Engineer: The target is a gammaproteobacterial ribosome hibernation promoting factor: MRRSFMQVPLQITLRNIDPTPAIEDRIHKKADKLSQYSDQIISCHIVVELPKRHQHQGKLYNVRINLTLPGKEFAVNRNEVEDLYVAIRNAFDDMARKVEEEMRMRMGHVKTHPELLQGEIVRLFKEKDFGFIATPDGEEFYFNAGNVVHPTFEKLEVGTTVQFIEAIGDDGAQAHRVSAKER

The starting design, a 67-residue minibinder, is: NPNERPMTREELERALPALARAIRYVERALRENPGDEEEREGYAKQLRAMREMREEFEARLEALERQ

Folding the sequences together gives this model.
């Protein structure tokens, strides 16, 4: 069986750090291992940064990972770590534990599939790349242009009926994989 | 204009919590996942728009409560 990439986008952001194949390969390999805990990962974004350096203190790295599952969002961080690869490893290990615990809890209840919700776009700000969807029960969900699968964000209009996956994070529910029904 | 008629009290009461959640999400995204310059500018534009909208919706709701 061919080794697969993660099914959702892995976004890597490096700040004040020169990208190298070694860093990117390490991050990709760690992110690939997250797939063994769940095949439902919607997005994963890692930020690795070297804040402004103090001349006599050496390099202290910060690593942050945000990961979204259907119905849940996780964030982990490792700050002020002298070894870049240790910071990356430990951040991914922390994230793996959170994902594993979540999937174990879901296995203890009925197996969960991403739930498609249906709603209507009630506010849309095309020049600012975001909008809001309301479901029939009146709950509203923020989405941005990056959350839109079909059609393009630019073709959406207020009043359009859409389907989407609810993503719940620390800050509440958001809409991902927004797709309009065919006209 | 996405909504040409005035929002009702019920619509404002539903929109404000969603707006507050969106503001918190974007604030966290800017703080914790800065991305490249273009992505940061996009979130900053969204945040300003949402804060202005929250102020407007709060004022509209307050005015309706005085009637």
């Amino acid at each position: 069986m061919r080794r697969s990439f993660m099914q959702v986008p892995l976004q890597i952001t490096l700040r004040n750090i020169d990208p190298t194949p070694a860093i990117e390969d390490r991050i990709h390999k760690k992110a690939d291992k997250l797939s063994q805990y769940s095949d439902q990962i919607i997005s994963c974004h890692i930020v690795v940064e070297l804040p402004k350096r103090h001349q006599h203190q050496g390099k202290l790295y910060n690593v942050r990972i945000n990961l979204t599952l259907p119905g849940k969002e996780f964030a982990v961080n490792r700050n002020e770590v002298e070894d870049l690869y240790v910071a990356i490893r430990n951040a991914f290990d922390d994230m793996a534990r959170k994902v594993e615990e979540e999937m174990r809890m879901r296995m203890g209840h009925v197996k969960t599939h991403p739930e498609l919700l249906q709603g209507e776009i009630v506010r849309l700000f095309k020049e600012k790349d975001f909008g809001f969807i309301a479901t029939p029960d009146g709950e509203e969900f923020y989405f941005n242009a990056g959350n839109v699968v079909h059609p393009t964000f630019e073709k959406l209009e207020v009043g359009t009926t859409v389907q989407f996956i609810e993503a719940i994070g620390d800050d509440g529910a958001q809409a991902h994989r927004v797709s309009a029904k065919e006209r | 204009n996405p909504n040409e008629r005035p929002m009702t009290r019920e619509e404002l009461e539903r929109a404000l919590p969603a707006l507050a959640r969106a503001i918190r999400y974007v604030e966290r995204a800017l703080r914790e996942n800065p991305g490249d310059e273009e992505e940061r500018e996009g979130y900053a534009k969204q945040l300003r728009a949402m804060r202005e909208m929250r102020e407007e919706f709060e004022a509209r709701l307050e005015a309706l409560e005085r009637q």

Where do they meet?

Analyst: Two binder helices cover target strands bearing Phe125, Phe130, Phe132 and Tyr142, beside an acidic loop containing Asp170 and Asp171. Residues numbered above 100 are always the target's, and replacements are always the binder's. All structures and binding effects here are predictions, not experimental findings.

Engineer: In helix 1, Ala22 rests against Phe132 and Tyr142, and Arg24 against Asp171. Would Ala22Gly/Arg24Lys be worth keeping?

Analyst: No, predicted binding declines. The pose shifts, and Lys24 still meets Asp171, but Gly22 only grazes Tyr142. Losing a methyl against two rings may contribute.

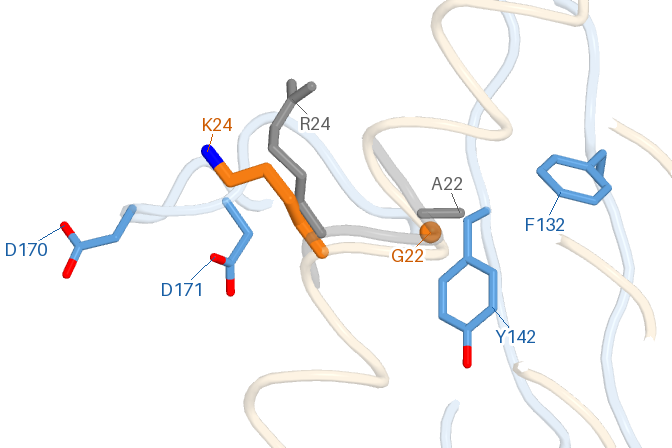
Ala22Gly/Arg24Lys near Phe132, Tyr142 and Asp171, with old side chains gray, new ones orange and target residues blue. Throughout, dashed lines are the polar contacts of just the one model drawn; the discussion ignores those that don't recur across predictions.

Engineer: In helix 2, neither Glu39 nor Gly42 has a steady target contact. Classify the effect of Glu39Lys/Gly42Phe on binding.

Analyst: Greatly increased, in the prediction, making this the parent sequence. Lys39 makes no steady contact, while Phe42 lies against Asp129 and Asn144. As the pose shifts, binder Lys45 gains a salt bridge to Asp129, and binder Gln46 loses two backbone hydrogen bonds. Added buried surface and charge pairing could explain the gain, though neither replacement is isolated.

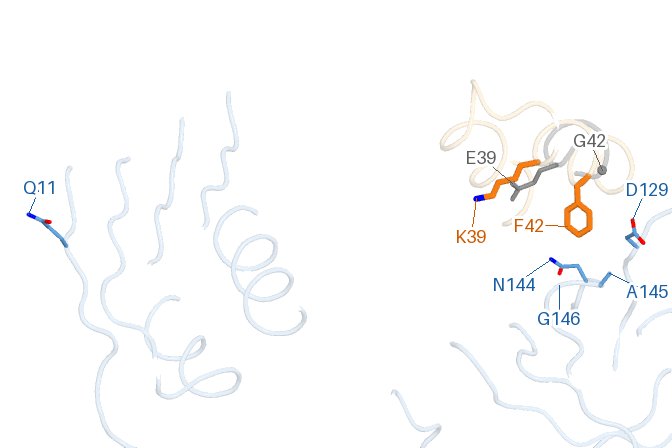
Glu39Lys/Gly42Phe near Asp129 and Asn144.

Engineer: Arg21, in helix 1, forms a salt bridge with Glu139, hydrogen-bonds to the Glu140 backbone and touches Gly172. Ala49, in helix 2, meets Lys128 and Phe130. Does Arg21Ala/Ala49Trp help or hurt?

Analyst: It hurts predicted binding. Ala21 keeps only Gly172, while Trp49 adds Phe125. The extra contact apparently cannot offset lost polar bonds or the demands of a bulky ring.

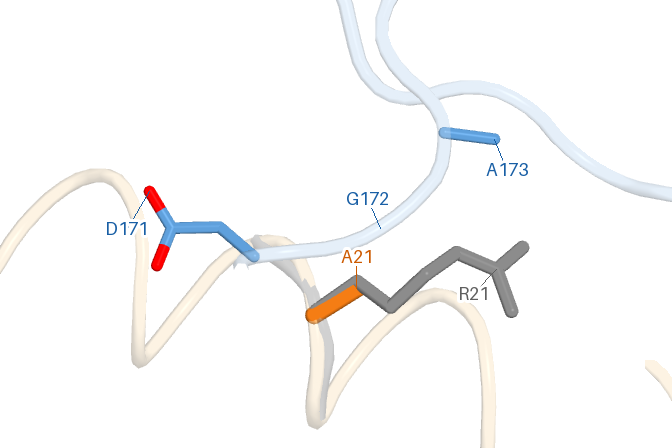
Arg21Ala near Asp171, Gly172 and Ala173, with the parent overlaid on the new pose.

Engineer: Phe57, in helix 2, leans on Arg123. Would pairing it with that same position, as Arg21Ala/Phe57Tyr, be worthwhile?

Analyst: Not especially; computed binding barely changes, so the parent stays. Both new residues only skim the target, but binder Pro2 reaches Val158 and binder Asn3 hydrogen-bonds to the Leu124 backbone. These may compensate, and Arg21 appears dispensable here.

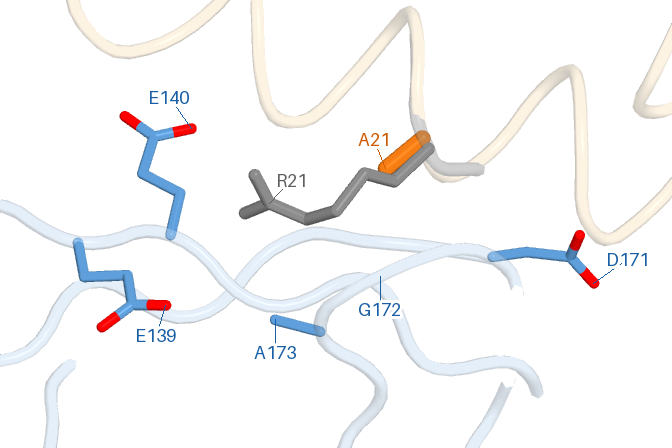
Arg21Ala near Glu139, Glu140, Asp171 and Gly172.

Engineer: Gln46, in helix 2, sits against Phe130 and hydrogen-bonds to Tyr142. How would you classify Arg21Ser/Gln46Tyr?

Analyst: Predicted binding is sharply decreased, with no reliable pose to inspect. Serine lacks arginine's reach and charge, and tyrosine may not fit where glutamine does.

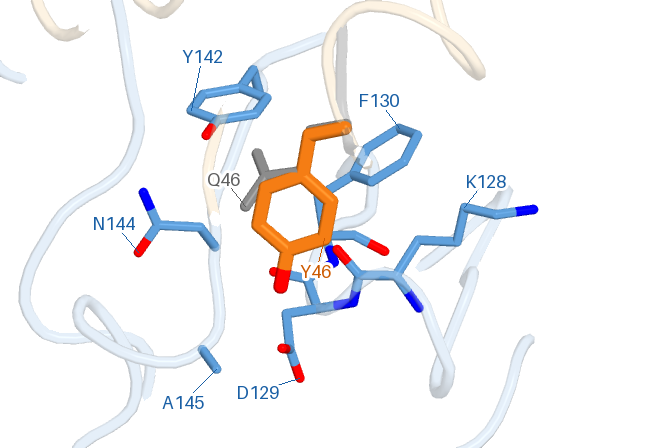
Gln46Tyr near Phe130 and Tyr142, overlaid on the parent's pose.

Engineer: Ala15, in helix 1, brushes Arg123 and Glu140. Does Ala15Val/Ala49Leu, which also changes the alanine against Lys128 and Phe130, help or hurt?

Analyst: It hurts badly in the prediction, leaving the binder's placement uncertain. Both side chains grow, so crowding is plausible.

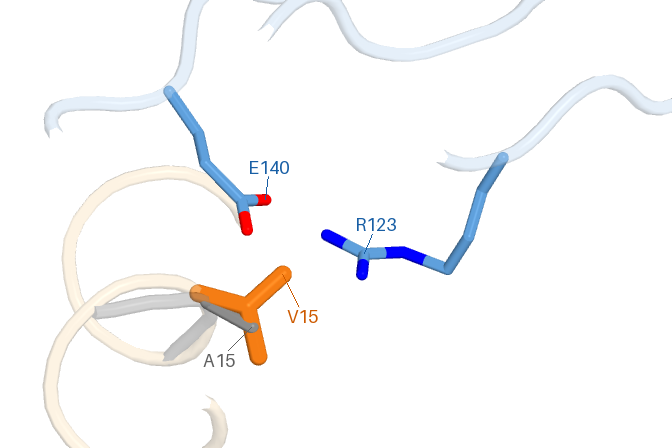
Ala15Val near Arg123 and Glu140, overlaid on the parent's pose.

Engineer: Would Ala15Val/Phe57Glu, changing two neighbors of Arg123, be worth adopting?

Analyst: No, modelled binding declines. Val15 presses against Arg123, and Glu57 forms a salt bridge with it. An exposed charge pair may be worth less than the ring's packing, or valine may be the liability.

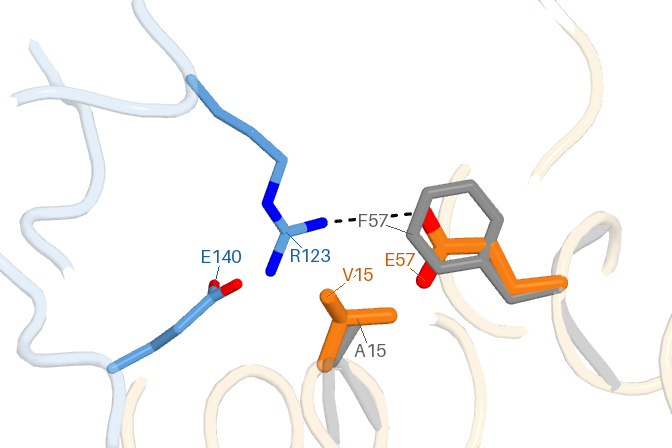
Ala15Val/Phe57Glu near Arg123 and Glu140, with the parent overlaid on the new pose.

Engineer: Arg24 now only grazes Asp171, while Met53, in helix 2, covers Phe125 and Phe130. Classify Arg24Lys/Met53Ala.

Analyst: Predicted binding is decreased. Lys24 rests on Asp171, but Ala53 scarcely reaches Phe125, perhaps leaving the aromatic patch underfilled.

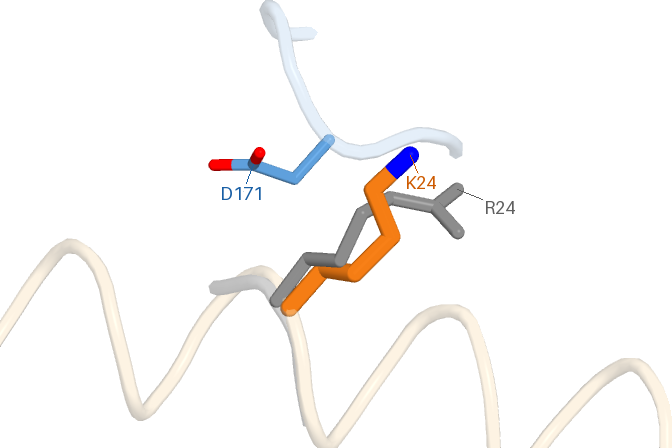
Arg24Lys beside Asp171.

Engineer: Tyr25, in helix 1, contacts Tyr142, Asp171 and Gln174. Does Arg21Asn/Tyr25Lys help or hurt?

Analyst: It hurts predicted binding severely, and no dependable pose emerges. Lysine might complement the acidic loop, but it lacks tyrosine's broad face, and asparagine probably cannot span arginine's contacts.

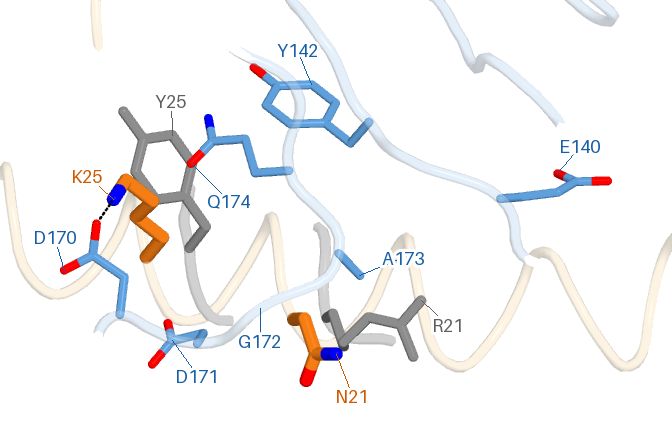
Arg21Asn/Tyr25Lys near Glu140, Tyr142, Asp171 and Gln174.

Engineer: Tyr43, in helix 2, lightly touches Tyr142 and Asn144, near Gln46's hydrogen bond. Would Tyr43Glu/Gln46Asn be worth keeping?

Analyst: No, computed binding falls steeply, with no trustworthy placement. The shorter amide may miss Tyr142, and glutamate adds negative charge near an already acidic surface.

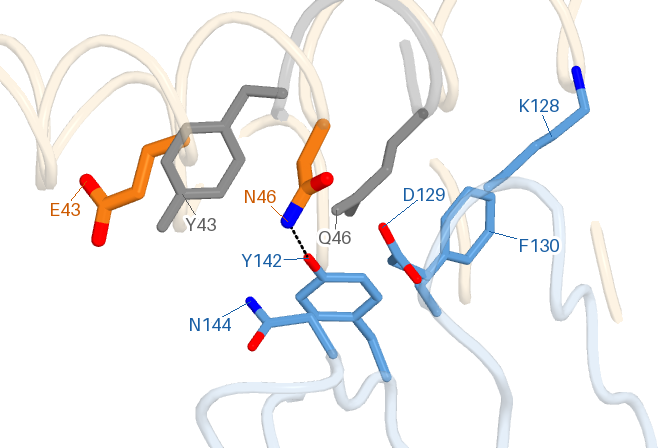
Tyr43Glu/Gln46Asn near Asp129, Phe130, Tyr142 and Asn144.

Engineer: At those same positions, how would you classify Tyr43Phe/Gln46Met?

Analyst: Decreased, by prediction. Phe43 only brushes Asn144, and binder Lys45 packs less against Asp129. Met46 contacts Phe130 and Tyr142 without the hydrogen bond, suggesting that similar size cannot substitute for glutamine's amide.

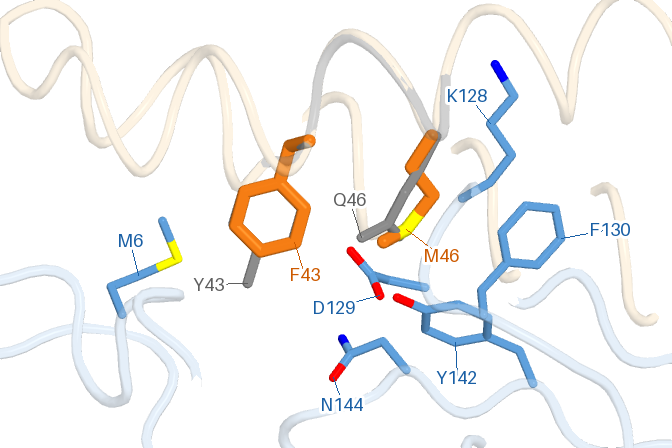
Tyr43Phe/Gln46Met near Phe130, Tyr142 and Asn144, with the parent overlaid on the new pose.

Engineer: Ala44, in helix 2, has no steady target contact, and Met53 lies on Phe125 and Phe130. Does Ala44Gly/Met53Leu help or hurt?

Analyst: It helps predicted binding and becomes the parent sequence. Gly44 stays clear of the target, and Leu53 keeps only Phe125. Leucine offers a less flexible hydrophobic side chain, but the contacts do not explain the gain.

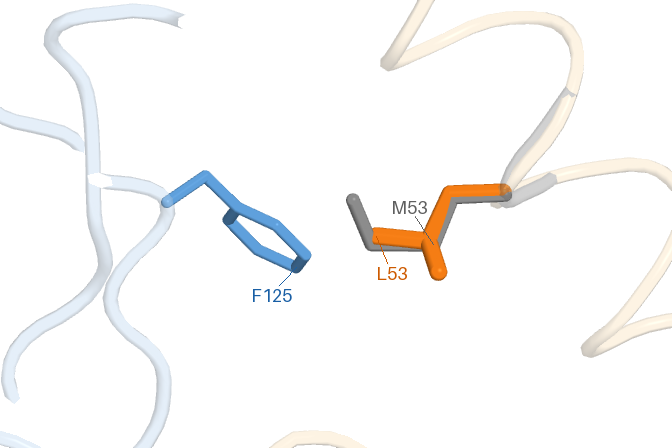
Met53Leu beside Phe125, with the previous parent overlaid on the new pose.

Engineer: Ala49 now meets only Phe130, while its neighbor Met50 touches Phe130 and Tyr142. Would Ala49Trp/Met50Leu be worth adopting?

Analyst: No, predicted binding drops sharply. Trp49 adds Lys128 and Leu50 keeps both partners, but binder Lys45 loses packing against Lys128 and Asp129, and Arg24 leaves Asp171. The new shapes may unsettle neighboring contacts.

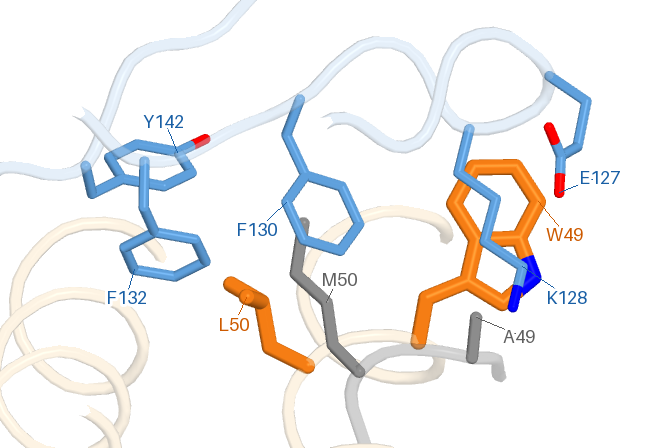
Ala49Trp/Met50Leu near Lys128, Phe130 and Tyr142.

Engineer: In this parent, Arg21 bonds to the Glu140 backbone and touches Gly172, and Tyr43 still skims Tyr142 and Asn144. Classify Arg21Glu/Tyr43Val.

Analyst: Modelled binding is greatly decreased. Glu21 hydrogen-bonds to the Ala173 backbone but sits against Asp171, where like charges probably repel. Val43 has no steady contact, Phe42 leaves Asn144, and the Lys45 salt bridge disappears.

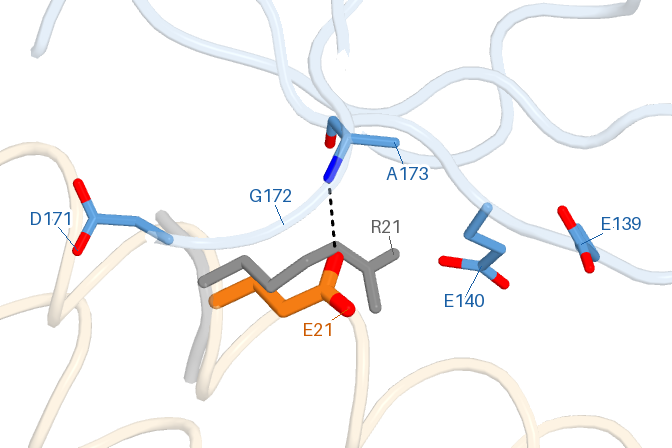
Arg21Glu near Glu139, Glu140, Asp171 and Ala173.

Engineer: On this parent, with Ala49 against Phe130, does Arg21Ala/Ala49Trp help or hurt?

Analyst: It hurts again, in the prediction. Ala21 loses the backbone bond and only skims the acidic loop, while Trp49 reaches Phe125, Lys128 and Phe130. Since Arg21Ala is tolerated alongside Phe57Tyr, tryptophan is the likelier problem, though it is not isolated.

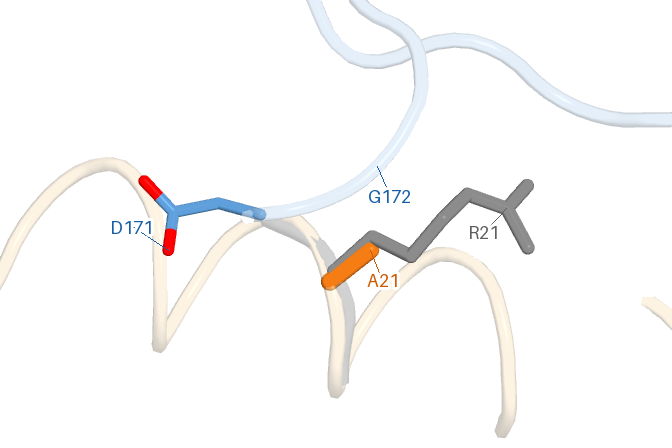
Arg21Ala near Asp171 and Gly172, with the parent overlaid on the new pose.

Engineer: Ala22 still rests on Phe132 and Tyr142. Would Ala22Gly/Ala49Trp be worth keeping?

Analyst: No, predicted binding declines steeply. Trp49 makes the same contacts, Gly22 just grazes Tyr142, and Tyr25 leaves Asp171. Removing bulk from one helix while adding it to the other may spoil the fit.

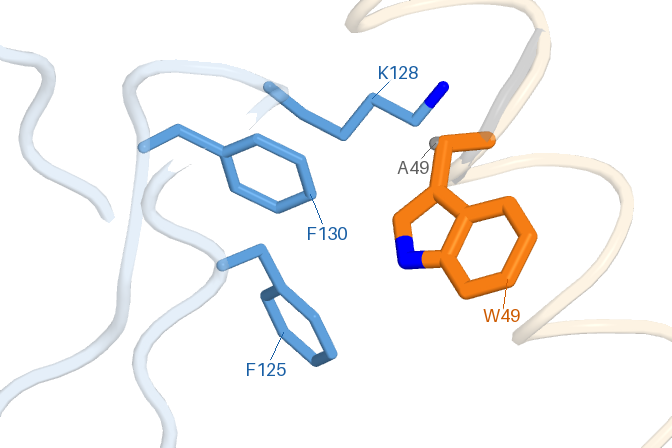
Ala49Trp near Phe125, Lys128 and Phe130.

Engineer: Which design is best overall?

Analyst: The one carrying Glu39Lys/Gly42Phe/Ala44Gly/Met53Leu, predicted to bind far better than the start, with a confidently modelled interface: NPNERPMTREELERALPALARAIRYVERALRENPGDEEKREFYGKQLRAMRELREEFEARLEALERQ

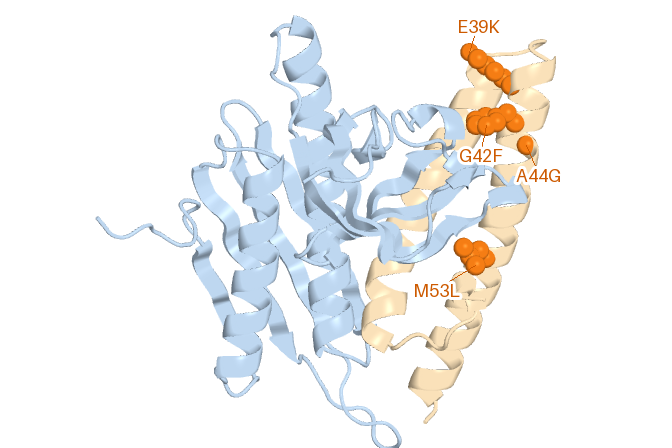
The final complex, with the target pale blue, the binder pale orange and side chains differing from the start as orange spheres.

Engineer: What does this target want from a binder?

Analyst: The predictions favor close packing over its aromatic strands: alanines at binder positions 18, 22 and 49, hydrophobic Leu19, Met50 and Leu53, and Gln46 to hydrogen-bond with Tyr142. Around that core, they favor rings at 25, 42 and 57, with Arg28 pairing with Asp170 and Asp171, and Lys45 with Asp129. Arg21 suits the acidic edge, although alanine can be tolerated.

Because the replacements come in pairs, individual blame is uncertain. Still, the predictions argue against enlarging Ala15 or Ala49, shrinking position 22 to glycine or 53 to alanine, replacing Gln46 or Tyr25, and putting glutamate at 21, 43 or 57.